# Side-chain changes in a minibinder against the exosporium leader peptide of Paenibacillaceae

Target sequence: MTQLIDFRTSTNIVLANEGFPATTFPLGTPVAFGQVGLNVTPSDDNGGIRVLIKGEVGLFIFPDLEFDPVFQVDVVRGTTMNDPIISTTFVQYLAEIPGIQDITITAADFNVPPPQAGPLIYTIFATSVNVELGRPGPENFNASAYTG

Starting binder, 93 residues: GVRVYQFQFDDEDTPLEALGVDADAEEVSLSEFLEESENVKVVAQAAQKTADKRKAKGLPVKGTAIITDTDEDGNQKQAITTLEEFLAALAAQ

A model of the two together, with the target as the first chain:
């Protein structure tokens, strides 16, 4: 029988601007926009730990781009981009359609080693791959851990 | 339109329903997505960098790749393949 161990949410509210956003996703630099710590211990493990992950991030495509922007979202088991990346999503947009875009992410992690101490941490990062993009929000992230 | 490339890295095959695959999307061959060479090259370079970082840490690079085009009317076309097959197909061009 599948049992929910823990569910955590993260909302990182980026201050939204009317018009052009002041905050951006810089070119090539991952930006953490959500982090959760799940209360999972080795005693919870009954046939393997599975984690379902959802994320949402807004971006802004500036007008007059000369090429199609590419945006990257990474889900990491841990706190940094040097920790295991469990999911990578790229979204490619048409440059001729500027404005607000909203991205939703679904990811899963299987056979998750329960931490011996402290929380099971997941972090979600966004990277503007080829052009700087606006960061208007919203930014939401949640994870659910299951066993059985 | 918008194109989404989703790569799921794991030690085992991830169930497609856990990745939010839309059963109503028209499934098409990977080759339909490879013909947009400039944009696909940008994604391939970024995906290869991610795979290289994982390999350098001794992590698995096996995974599922899902590529979805959504047109202006909301119609979806989708290819479901492996990360390895996606990268190999691009390297062969």
């Amino acid at each position: 029988m599948t049992q929910l161990i823990d569910f955590r949410t993260s909302t990182n509210i980026v201050l939204a601007n009317e018009g052009f956003p002041a905050t951006t996703f810089p070119l090539g630099t991952p930006v953490a926009f959500g982090q959760v710590g799940l209360n999972v211990t080795p005693s919870d493990d009954n046939g393997g730990i599975r984690v379902l992950i959802k994320g949402e991030v807004g971006l802004f495509i500036f007008p007059d781009l000369e090429f199609d922007p590419v945006f990257q979202v990474d889900v990491v088991r841990g706190t940094t981009m040097n920790d295991p990346i469990i999911s990578t999503t790229f979204v490619q947009y048409l440059a001729e359609i500027p404005g607000i875009q909203d991205i939703t992410i679904t990811a899963a992690d299987f056979n998750v080693p329960p931490p011996q101490a402290g929380p099971l941490i997941y972090t979600i990062f966004a990277t503007s791959v080829n052009v700087e993009l606006g960061r208007p929000g919203p930014e939401n992230f949640n994870a659910s851990a299951y066993t059985g | 339109g918008v194109r989404v490339y989703q790569f799921q890295f794991d030690d085992e095959d991830t169930p497609l329903e856990a990745l939010g695959v839309d059963a109503d999307a028209e499934e098409v061959s990977l080759s339909e997505f490879l013909e947009e060479s400039e944009n696909v090259k940008v994604v391939a370079q970024a995906a290869q960098k991610t795979a290289d970082k994982r390999k350098a840490k001794g992590l698995p690079v096996k995974g599922t790749a899902i590529i979805t085009d959504t047109d202006e009317d909301g119609n979806q076309k989708q290819a479901i393949t492996t990360l390895e097959e996606f990268l190999a197909a691009l390297a062969a061009q």

The site centred on the target strand from I86 to Y93, with its neighbouring strands and loops. The binder's first strand paired with it through backbone hydrogen bonds, while the first helix lay over target V70, F90 and I85. All structures were computed, and each binding outcome is a prediction from a modelled interface, not a measurement.

## The paired strand and the helix beside it

The first variant changed V to I at position 4, Y to F at 5 and R to I at 54. Binder V4 had packed on target V91, Y5 had rested on F90 and hydrogen-bonded to Q92, and R54 had bonded to the I85 backbone. Per the model, binding fell relative to the starting design. The packing at 4 and 5 survived, but both side-chain hydrogen bonds disappeared, and binder T50 and L59 left target I85 and P84. Removing the polar groups probably loosened both strand and helix.

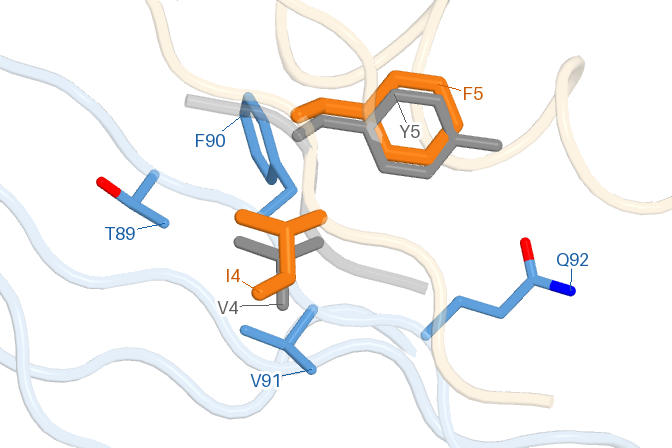
Y to F at 5 and V to I at 4 by target F90, V91 and Q92, with old side chains gray, new ones orange and the target blue. Only one of the repeated predictions is pictured each time, with dashes for its possible hydrogen bonds; some don't hold up in repeat predictions, and the text doesn't count them.

Returning to the start, the next variant changed V to I at position 2, Q to H at 6 and A to L at 18. Binder V2 had packed on target Y93, Q6 had bonded to the T106 backbone, and A18 had grazed L52, T106 and A108. Together, the mutations improved predicted affinity, and all three were carried forward. Binder H6 kept the T106 bond and added one to target T89, while I2 and L18 behaved much like their predecessors. Bridging two target strands may have helped, though the histidine was not tested alone.

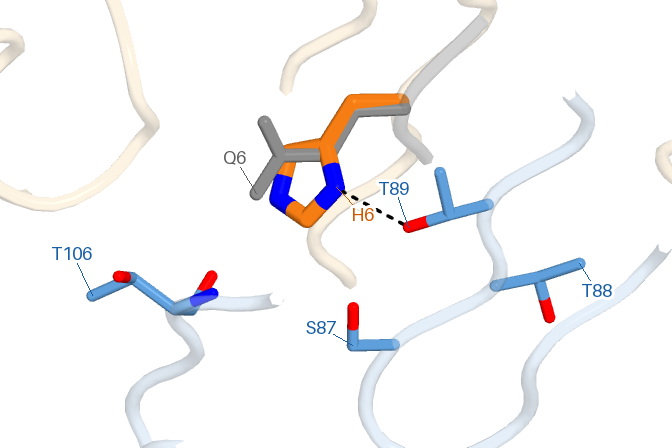
Q to H at 6, with target T89 and T106.

In the helix, N became F at position 39 and A became L at 46. Binder N39 had packed on target V70 and Q92 and hydrogen-bonded to the latter, and A46 had touched F90. In simulations, this variant bound about as favorably as the best design so far, and it was not kept. Both larger residues covered the same partners, so extra nonpolar surface may simply have offset the lost hydrogen bond.

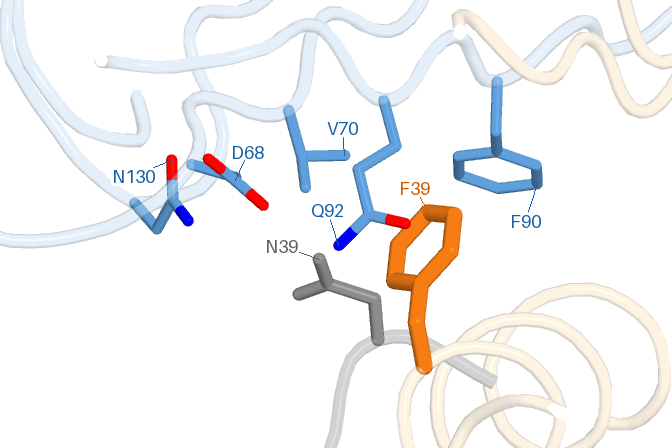
N to F at 39, near target D68, V70 and Q92.

Next came R to I at position 3, whose backbone paired with target Q92, and L to M at 59, a loop residue resting on target P84. Predicted recognition of the target was intact, and neither mutation was retained. Binder I3 preserved the pairing and added packing on Q92, while M59 stayed on P84. A backbone bond needs no particular side chain, which probably explains the tolerance at 3.

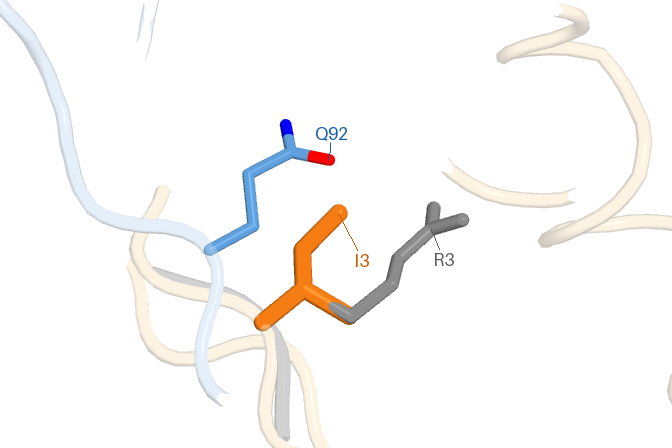
R to I at 3, beside target Q92.

## The strand along target I86 to Q92

Another variant changed F to K at position 7 and S to T at 37. Binder F7 had packed on target T88 and F90, its backbone bonding to S87 and T88, whereas loop residue S37 had only brushed Q92. Modelled binding dropped sharply below that of the best design so far. No reliable pose emerged, so new contacts could not be assigned. A charge in a largely nonpolar spot was the likelier cause, although the threonine was not ruled out.

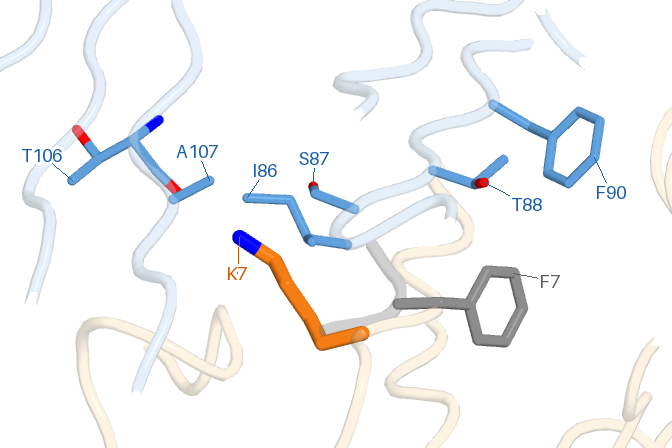
F to K at 7, near target T88 and F90.

V to A at position 4 was combined with F to R at 9 and N to G at 39. The original residues had packed on target V91, on I85 to S87, and on V70 and Q92, respectively. These mutations compromised predicted affinity. Binder A4 and G39 hardly reached the target. Binder R9 formed a salt bridge with target D109 and contacted F110, but left I85 and approached the positively charged R77. Lost packing and charge repulsion plausibly outweighed the new bridge.

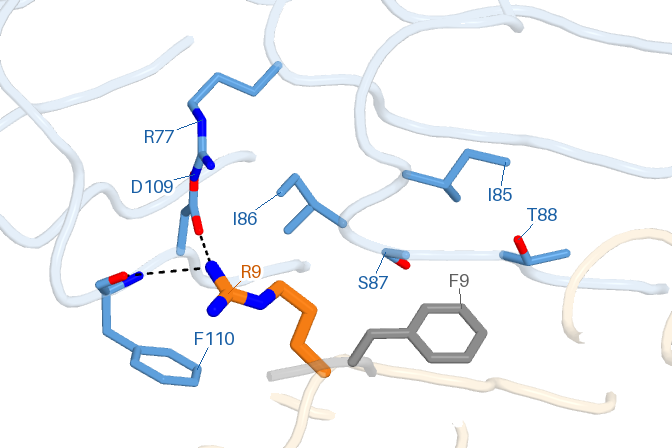
F to R at 9, with target R77, I86, D109 and F110.

The following variant changed R to E at position 3, F to L at 9 and R to F at 54. Binder R3 had paired with target Q92, F9 had covered I85 to S87, and R54 had bonded to the I85 backbone. The simulated complex was less favorable than with the best design so far. Binder E3 still paired, but L9 packed only on I85, and F54 replaced the hydrogen bond with packing. As with isoleucine at 54, binder T50 and L59 lost their contacts, suggesting that nonpolar residues there seated the helix less well.

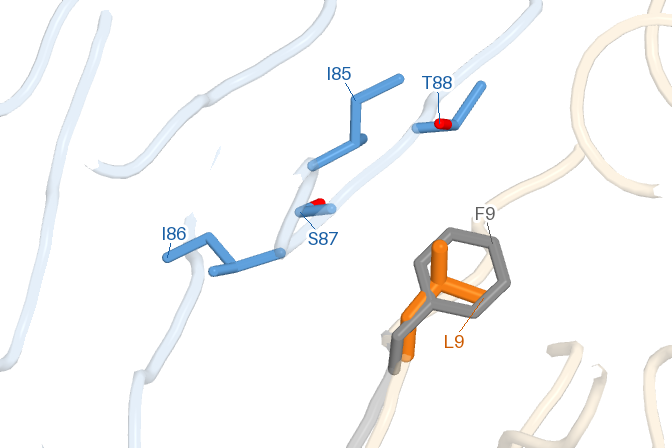
F to L at 9, with target I85, I86 and S87.

## The flanking loops and the strand between them

K was changed to Q at position 57, where the binder's helix hydrogen-bonded to the backbone of target N82. Computed recognition stayed about the same, and lysine was retained. Glutamine made the same bond, so a neutral donor appeared sufficient.

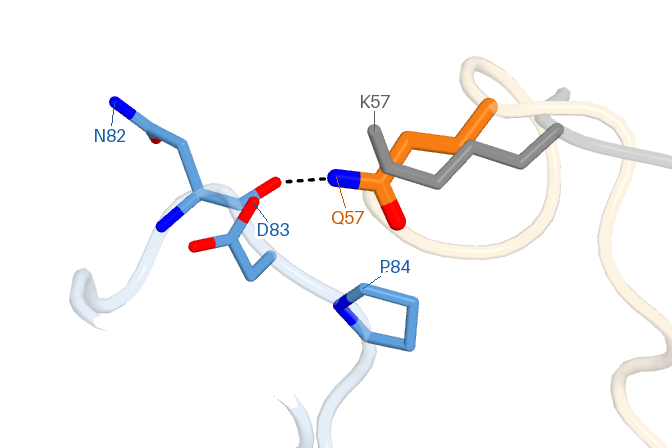
K to Q at 57, by target N82, D83 and P84.

G to Y at position 1 came with R to Y at 3 and H to T at 6. Binder G1 had skimmed target Q92 and L94, R3 had paired with Q92, and H6 had bonded to T89 and T106. Per the model, binding fell far below that of the best design so far. Binder Y1 gained nothing and Y3 kept the pairing, but T6 made neither of the histidine's bonds. Threonine was probably too short to span the strands, though the tyrosines may have contributed.

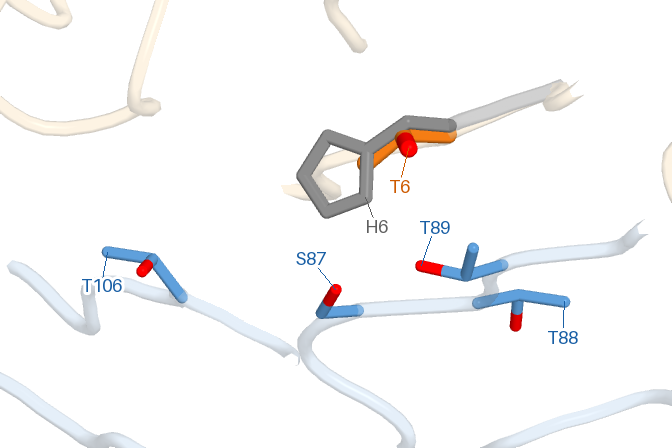
H to T at 6, with target T89 and T106.

On its own, F was changed to L at position 7, which had packed on target T88 and F90. The mutation raised predicted affinity and joined the best design so far. Binder L7 kept the backbone bonds and T88 packing but gave up F90. Meanwhile, binder V42 and V43 gained packing on target V70, and N39 switched its hydrogen bond from Q92 to D68. A smaller, still nonpolar side chain may have let the helix settle closer.

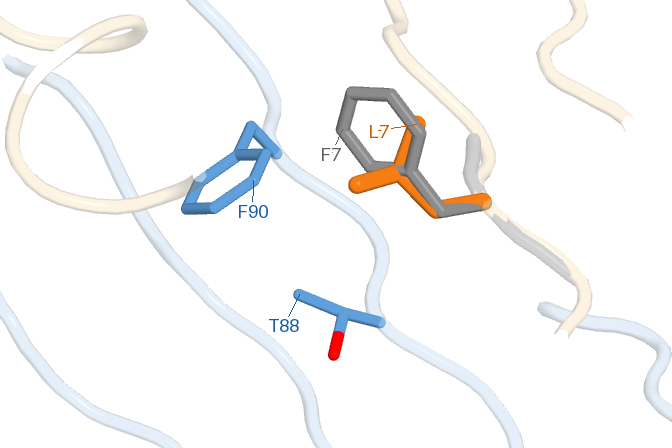
F to L at 7, with target T88 and F90.

E became Y at position 12, a loop residue in glancing contact with target F110 and N111. In simulations, the variant matched the best design so far and was set aside. The tyrosine found no stable partner, and binder T14 lost its packing on F110, suggesting that this edge contributed little.

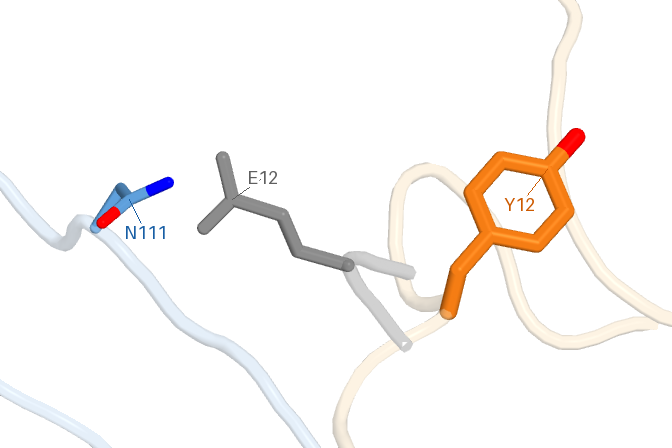
E to Y at 12, near target N111.

K to Q at position 57 was then paired with D to E at 69, in the binder's second strand. Binder K57 had bonded to and packed on target N82, while D69 had no consistent partner. Predicted recognition was better, and both mutations were kept. Binder Q57 bonded to the backbones of target N82 and D83, the longer E69 reached L94, and I2 gained I97. The earlier neutral result for glutamine pointed toward E69, but that test had preceded leucine at 7, leaving the credit uncertain.

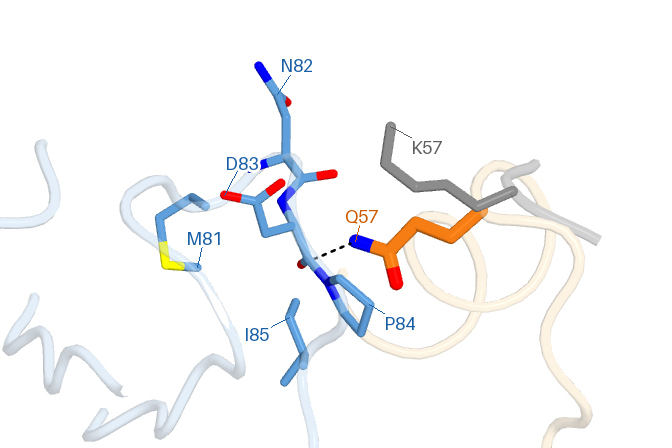
K to Q at 57, along the target loop from M81 to I85.

## Around target F90 and I85

Y to R at position 5 accompanied V to A at 43 and R to Q at 54. Binder Y5 had engaged target F90 and Q92, V43 had packed on V70 and F90, and R54 had packed on and bonded to I85. Modelled binding moved steeply downward from the best design so far. The pose shifted: binder R5 made no lasting contact, A43 lost F90, and backbone pairing with Q92 and L94 broke. Since Q54 kept its hydrogen bond, stripping the nonpolar cover from F90 was the more plausible cause.

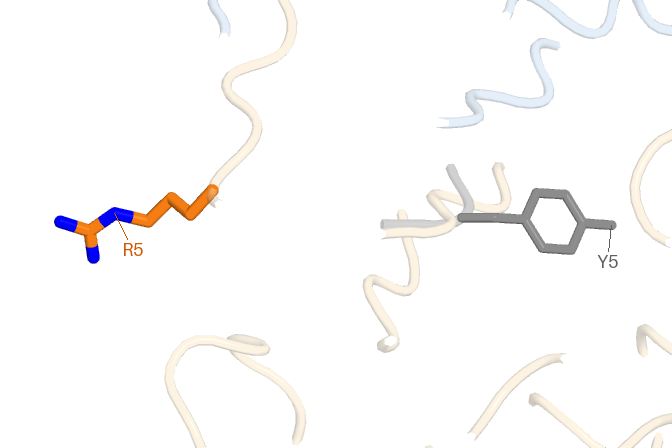
Y to R at 5, with the old binder laid onto the new pose and no target residue close enough to draw.

K was changed to L at position 53, where the helix packed on target I85. Predicted affinity was conserved, and the lysine stayed. Leucine touched the same residue, presumably standing in for the lysine's hydrocarbon stem.

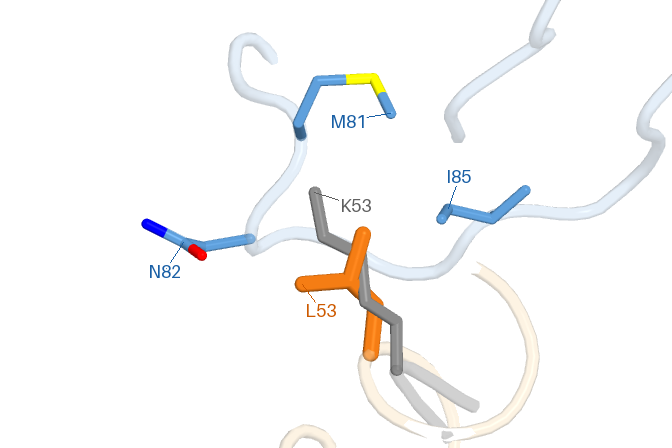
K to L at 53, near target M81, N82 and I85.

Q to W at position 8 was combined with Q to Y at 57. Binder Q8 had bonded to the backbones of target I86 and A108, and Q57 to those of N82 and D83. In simulations, this variant bound much less favorably than the best design so far. Binder W8 made only faint contact, Y57 merely packed on N82, and H6 lost its bond to target T106. The bulky rings apparently could not replace amides that satisfied exposed backbone groups.

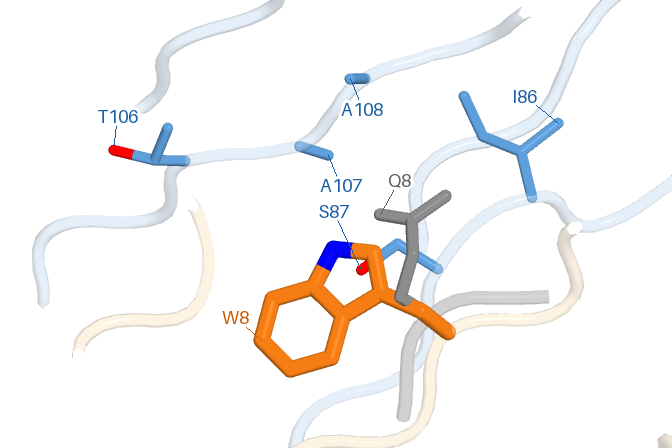
Q to W at 8, with target I86, T106 and A108.

## What the target wants

The best design overall carried I2, H6, L7, L18, Q57 and E69, and was predicted to bind far better than the start, with a confidently modelled interface.

Final sequence: GIRVYHLQFDDEDTPLELLGVDADAEEVSLSEFLEESENVKVVAQAAQKTADKRKAQGLPVKGTAIITETDEDGNQKQAITTLEEFLAALAAQ

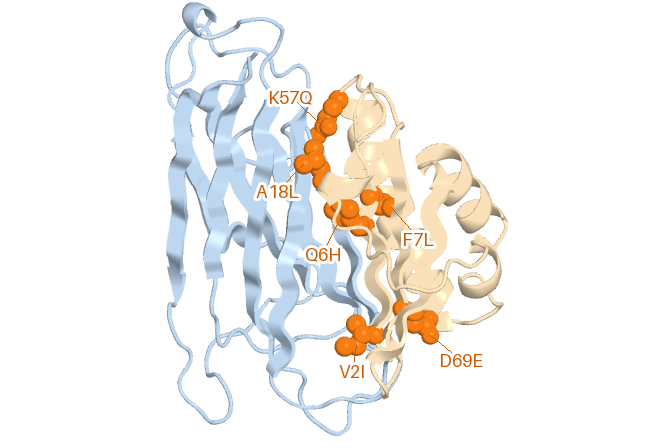
The final complex, with the target pale blue, the binder pale orange and side chains that differ from the start as orange spheres.

The predictions favor a binder strand paired along target I86 to L94, with nonpolar side chains around F90 and V91: binder V4, Y5, V43 and, best supported because it was tested alone, leucine rather than phenylalanine at 7. They also favor F9 against target I86 and S87. Hydrogen-bonding side chains suited the surrounding positions, with binder H6 reaching target T89 and T106, Q8 reaching I86 and A108, and R54 and Q57 meeting the backbone from N82 to I85. Binder E69 extended the contact to target L94, while positions 12 and 53 tolerated the substitutions tried.

Although the evidence came from combined mutations, the predictions argue against positive charge at binder positions 5, 7 and 9, a short side chain at 6, nonpolar residues at 54, and aromatic rings in place of the glutamines at 8 and 57.